Designing a nanobody against the ribonuclease VapC

The target is the ribonuclease VapC from the Bacteroidota/Chlorobiota group of bacteria. The site combines several helices, a short strand and neighboring loops, and the binder is a nanobody, a single antibody domain with binding loops called CDR1, CDR2 and CDR3. All structures and binding effects here are predictions, not measurements.

Target sequence: MILLDTHIWLWWLLGDVNLSEKERKVIDQKASTGELAISWVSVWEAEMLERKGRITLNPGFSEWIRAALATRAATLLIADTDVVIAQRELPDSFHTDPADRLIVATSILSGYPLATHDTRIADSGACNIWKP

Starting nanobody: EVQLLESGGGEVQPGGSLRLSCAASGFTFSKRMMSWYRQAPGKQREWVSVITSMGITGYAESVKGRFTISRDNAKNTLYLQMSSLRAEDTAVYYCARFEFSYPGSDPSDLNVWGQGTLVTVKP

Residues are numbered sequentially along each chain, not by an antibody scheme. Each design is built on and compared with the current lead, initially the starting nanobody.

In CDR3, F98 rests against the target's W64, A67 and A68, while Y102 hydrogen-bonds to W11 and touches I55. Does F98W+Y102W leave the nanobody binding better or worse than the current lead? Worse, by prediction. No reliable bound arrangement emerges. Tryptophan may be too bulky at one position or both, but this pair cannot say which.

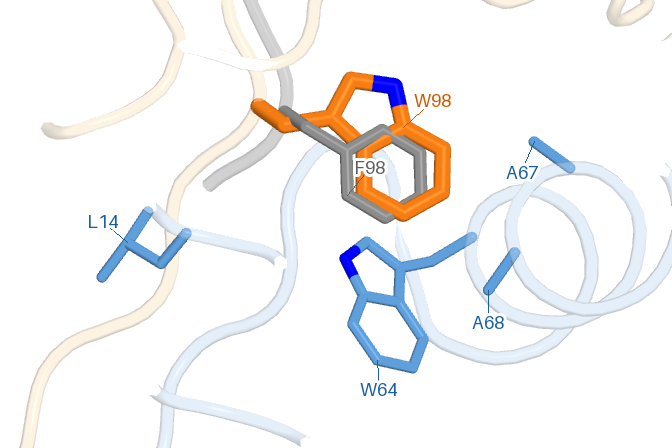
F98W, with the old side chain in gray, the new one in orange, and target residues L14, W64, A67 and A68 in blue. Dashes in these pictures mark polar contacts in a single prediction; the text goes by what most predictions agree on, which may be fewer bonds.

R32 in CDR1 lies against the target's L14 and hydrogen-bonds to its backbone, and the binder's Y102 meets W11 and I55. Does R32S+Y102L help or hurt? Neither, in the model. The serine only grazes L14 and the leucine only grazes the target's R54. The contacts do not explain why losing those hydrogen bonds costs nothing overall.

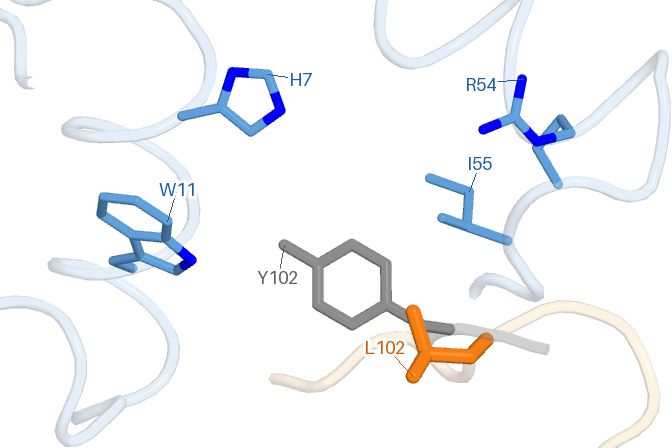
Y102L beside the target's H7, W11, R54 and I55.

Would F98W alone, enlarging the ring that sits on the target's W64, A67 and A68, count as affinity maturation? No, it erodes predicted affinity. Again the nanobody cannot be placed with confidence. This swap is enough to do harm, probably because a double ring does not fit against that helix.

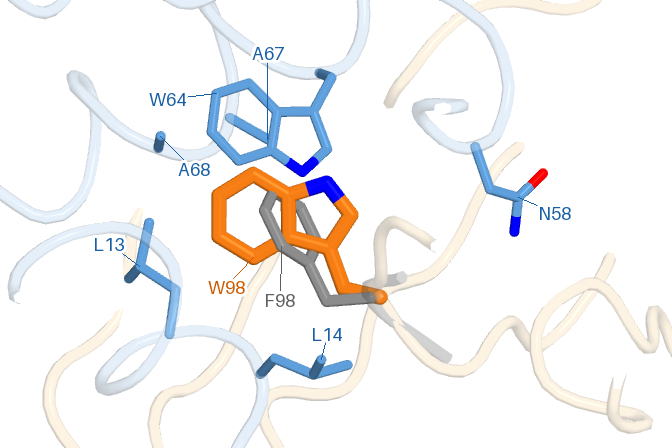
F98W among the target's L13, L14, N58, W64, A67 and A68.

The binder's V112 touches the target's N58, and Y102 contacts W11 and I55. What is the expected affinity change for Y102L+V112R? None to speak of. L102 settles against the target's L14, while R112 finds no lasting partner. Elsewhere, losses such as backbone hydrogen bonds to the target's W64 and N58 may be balanced by new packing on W64 and R66.

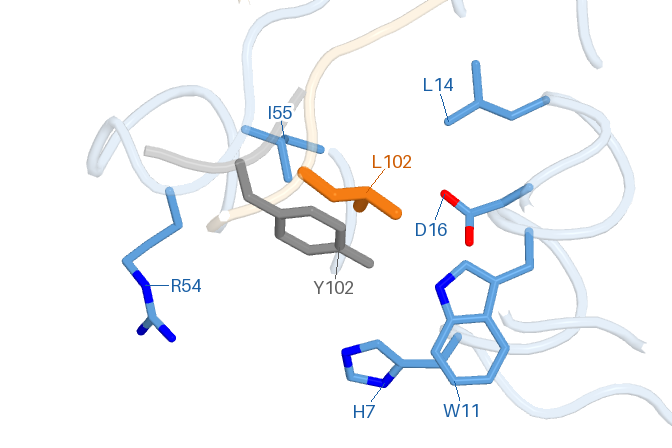
Y102L with target residues including W11, L14, R54 and I55.

K31 in CDR1 forms a salt bridge with the target's E21. True or false: K31R would boost affinity? False; predicted affinity stays level. Arginine keeps the bridge, though it sits near the target's positively charged R24. Either basic side chain seems to serve.

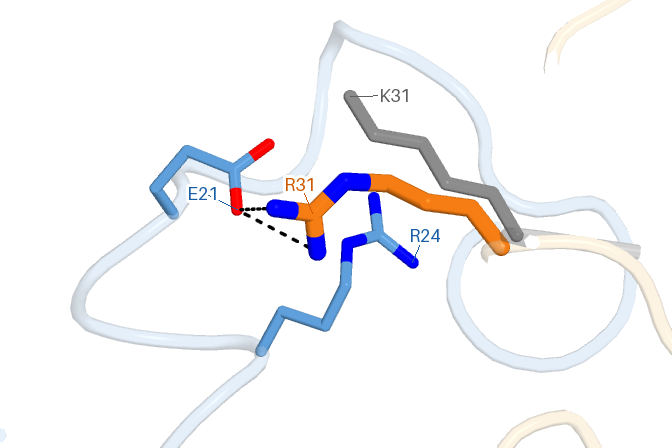
K31R next to the target's E21 and R24.

L110 in CDR3 hydrogen-bonds through its backbone to the target's N58. With L110S, does the nanobody hold on any differently? Not really; the modelled grip is the same. Serine makes no consistent contact, suggesting that neither the leucine nor that bond contributes much.

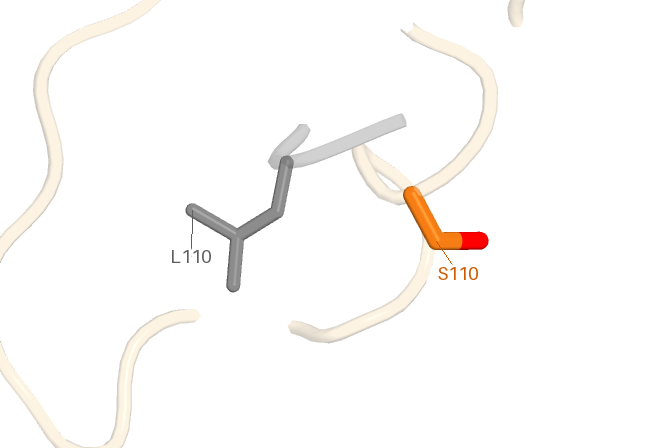
L110S, with no target residue near enough to draw.

The backbones of the binder's E99 and L110 hydrogen-bond to the target's W64 and N58, respectively. Is E99D+L110I predicted to bind more tightly or more loosely than the current lead? Neither; computed binding looks about equal. D99 keeps the W64 bond and pairs with the backbone of N58, while I110 now touches the target's T56. One link to N58 may simply replace another.

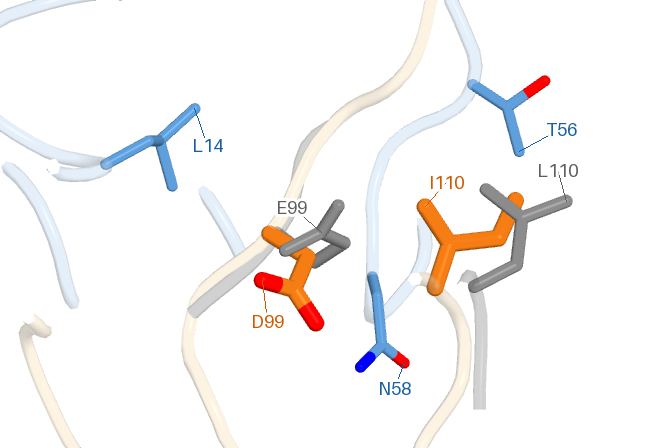
E99D+L110I near the target's L14, T56 and N58.

The binder's F98 leans on the target's W64, A67 and A68, and the backbone of its neighbor E99 bonds to W64. Does F98Y+E99T help or hurt? It helps greatly in the prediction, and this design becomes the current lead.

Y98 lies against the target's P59, W64 and A67. T99 pairs backbone to backbone with the target's N58 and makes a further hydrogen bond to it, while the binder's Y102 gains contact with H7. Threonine favors an extended backbone, so it may seat CDR3 better along the target's strand, but neither swap can be credited alone.

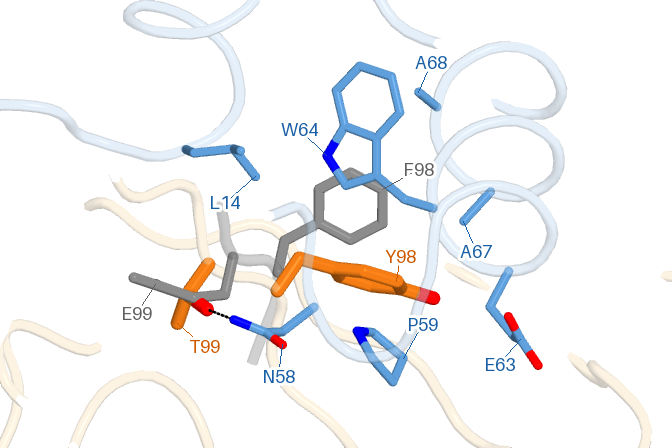
F98Y+E99T with target residues including N58, P59, W64 and A67.

The binder's K31 has its salt bridge to E21, and S101 pairs with the backbone of the target's T56. Would K31Y+S101T mature affinity? No, computed affinity falls. T101 preserves the backbone pairing, while Y31 hydrogen-bonds to E21 and leans on the target's R24. Losing the charge pair is a plausible cause, though the threonine could contribute.

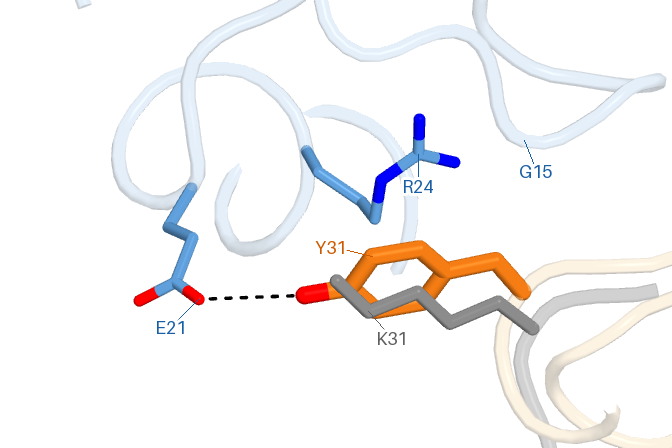
K31Y beside the target's G15, E21 and R24.

In the current lead, L110 only brushes the target's N58. What affinity change should we expect from L110T? Essentially none. Threonine brushes N58 just as lightly, which fits a position at the margin of the interface.

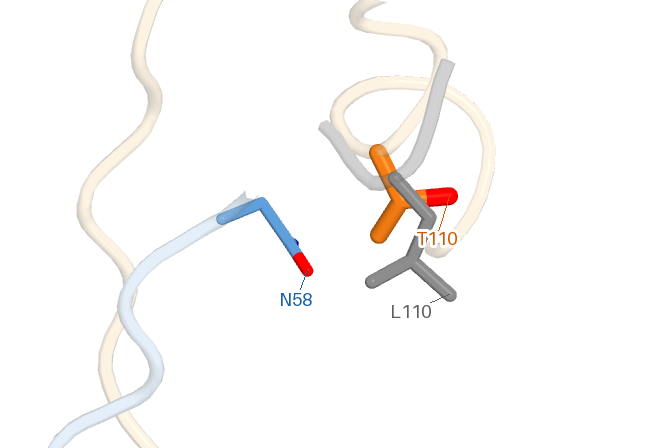
L110T near the target's N58.

The binder's R32 still touches the target's L14 and bonds to its backbone. True or false: R32S on its own would raise affinity? True, predicted affinity rises sharply, and the swap joins the current lead.

Serine has no stable target contact, so the contacts do not explain the gain. Perhaps accommodating a long, charged arginine beside a hydrophobic surface costs more than its hydrogen bond repays. The earlier design containing R32S came out level, but it also carried Y102L and lacked F98Y+E99T, and either difference could have hidden a benefit.

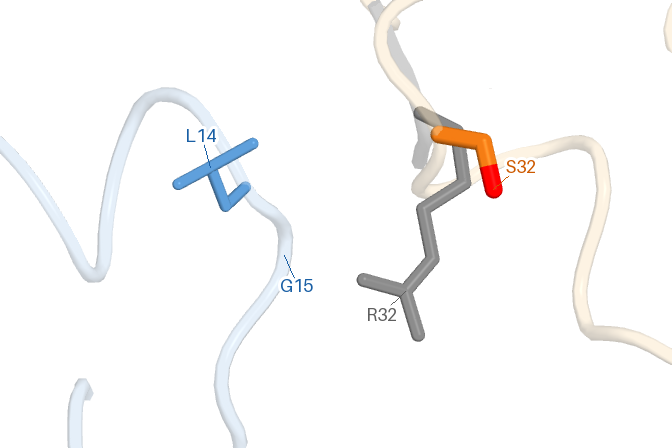
R32S next to the target's L14 and G15.

The binder's Y98 covers the target's P59, W64 and A67, while Y102 hydrogen-bonds to H7 and W11 and lies against H7 and I55. Does Y98L+Y102G bind the target better or worse than the current lead? Far worse, by prediction. L98 keeps P59 and W64 but loses A67, and G102 merely skims the target's R54. A new salt bridge from the binder's R45 to E63 does not rescue it. Removing both rings probably sacrifices too much packing and hydrogen bonding.

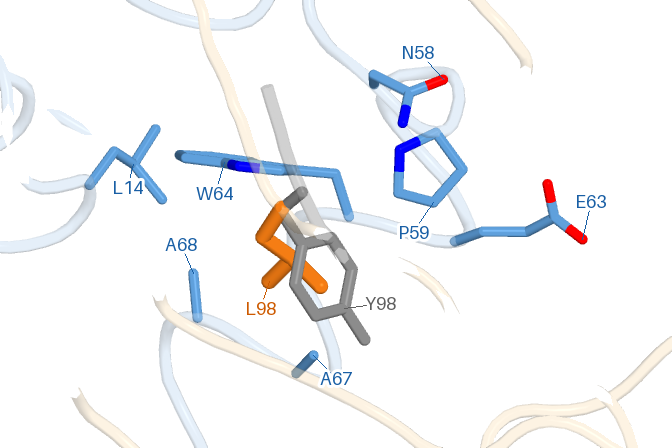
Y98L with target residues including P59, W64 and A67.

The binder's T99 grips the target's N58, and Y102 engages H7, W11 and I55. With T99V+Y102G, does the nanobody hold on any differently? Yes, its predicted hold is much weaker. Valine keeps the backbone pairing but, lacking a hydroxyl, loses the other bond to N58. Glycine gives up the bonds to H7 and W11 and may loosen the loop. Two large drops now share Y102G, which implicates it without isolating it.

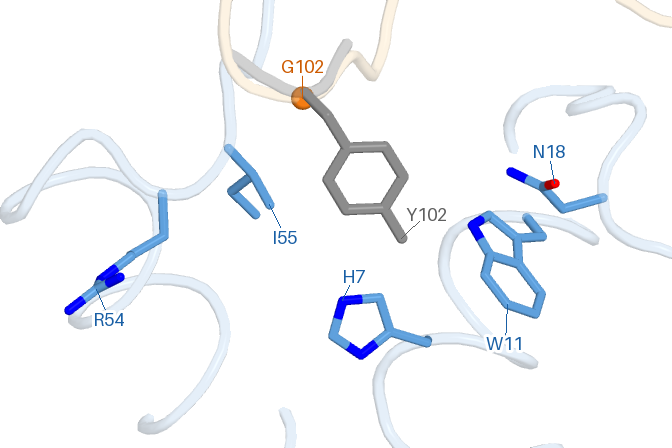
Y102G among the target's H7, W11, N18, R54 and I55.

The binder's K31 pairs with the target's E21, and Y98 sits on P59, W64 and A67. Does K31H+Y98T help or hurt? It hurts modelled binding badly. H31 trades the salt bridge for a hydrogen bond and contact with the target's R24. T98 scarcely reaches the surface, and neighboring T99 loses a bond to N58. Both the lost charge and the missing ring may matter.

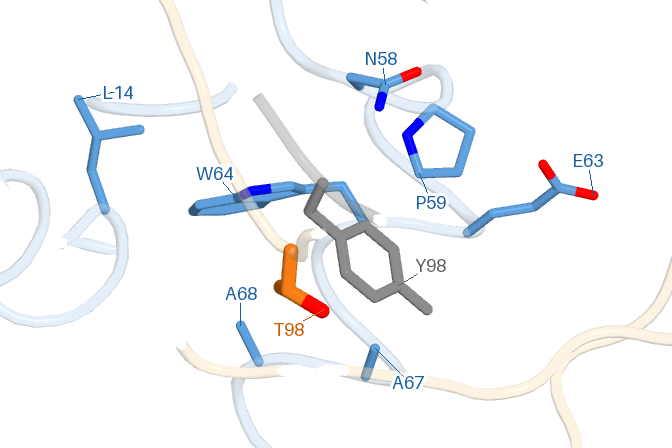
Y98T with target residues including N58, P59, W64 and A67.

T52 in CDR2 touches the target's T71. Would T52I be an affinity-maturing swap? Yes, predicted affinity improves, and it is carried into the current lead. Isoleucine nestles against the target's W12 and L13, and the binder's M33 gains contact with L14. A larger, nonpolar side chain likely suits this oily patch better than threonine does.

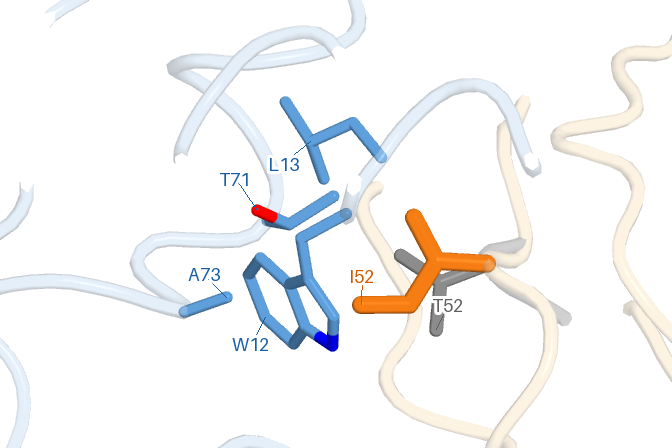
T52I among the target's W12, L13, T71 and A73.

M54 in CDR2 lies against the target's D28 and S32. What is the expected affinity change for M54V? Nothing appreciable. The shorter valine keeps D28 and loses the target's S32, so methionine's extra reach over this polar patch seems to add little.

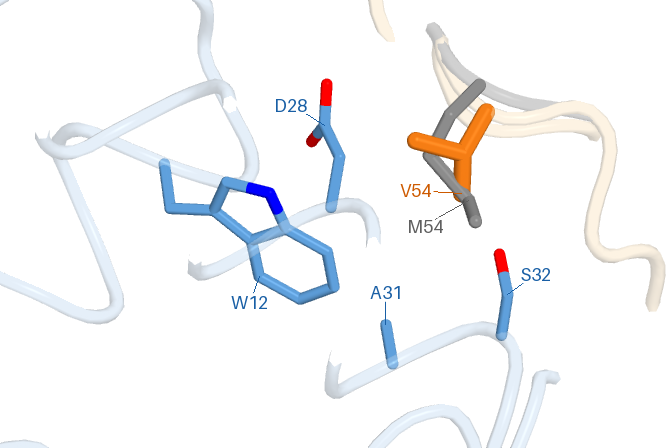
M54V near the target's W12, D28, A31 and S32.

I56 in CDR2 fits against the target's A31, T71 and A73. True or false: I56W would boost affinity? False; computed affinity goes down. Tryptophan keeps both alanines but exchanges T71 for the target's R72, and the binder's M54 slips off the target's S32. The broad ring probably fits this spot less closely than isoleucine.

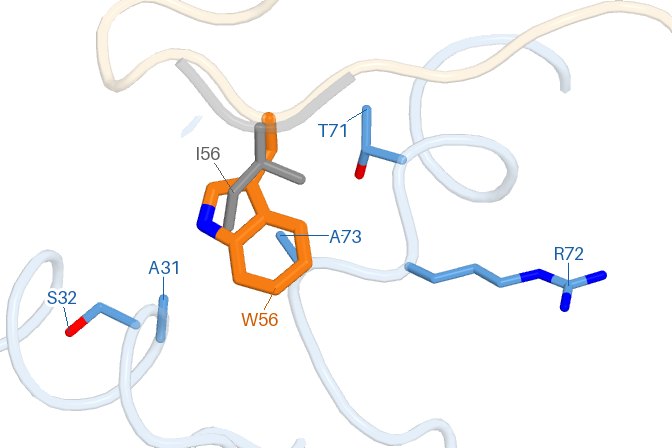
I56W beside the target's A31, S32, T71, R72 and A73.

The binder's T57 lightly brushes the target's A70 and T71, while Y102 holds H7, W11 and I55. With T57I+Y102H, does the grip change? Yes, the nanobody is predicted to hold on far less well. I57 stays as peripheral as threonine, but H102 loses the bonds to H7 and W11 and only skims the target's R54 and I55. The binder's M33 also loses packing. Histidine's shorter reach is the likelier cause, although the swaps are not tested separately.

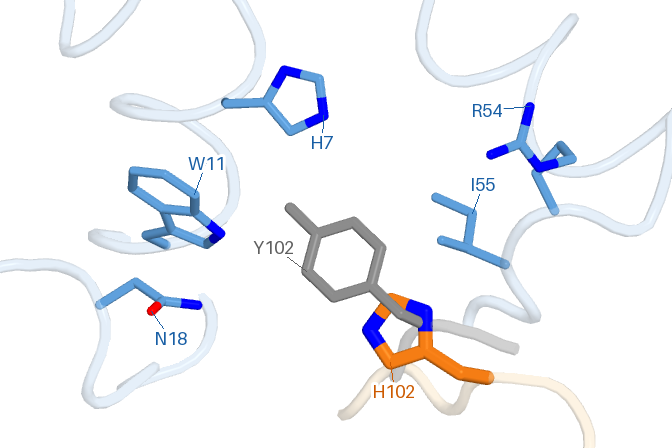
Y102H among the target's H7, W11, N18, R54 and I55.

The best design overall carries R32S+T52I+F98Y+E99T. It has a confidently modelled interface and is predicted to bind far better than the starting nanobody.

Its sequence: EVQLLESGGGEVQPGGSLRLSCAASGFTFSKSMMSWYRQAPGKQREWVSVIISMGITGYAESVKGRFTISRDNAKNTLYLQMSSLRAEDTAVYYCARYTFSYPGSDPSDLNVWGQGTLVTVKP

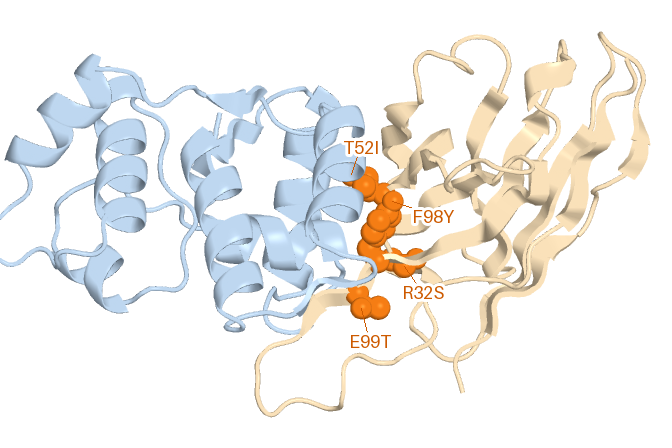
The whole final complex, with the target in pale blue, the nanobody in pale orange, and side chains that differ from the start as orange spheres.

Against this target, the predictions favor a CDR3 that pairs with the strand at T56 and N58 through binder positions 101 and 99, with aromatic rings alongside. The preferred combination is tyrosine at 98 with threonine at 99, plus tyrosine at 102 reaching the target's H7 and W11. The binder's M33 and F100 also pack extensively, though neither is varied here.

Outside CDR3, the predictions favor a positive charge at binder position 31 facing the target's E21, a small serine at 32, and isoleucines at 52 and 56. Binder positions 54 and 110 tolerate the swaps tried. The things to avoid are tryptophan at 98 or 56 and, on the less direct evidence of paired swaps, small side chains at 98, glycine or histidine at 102, and loss of the charge at 31.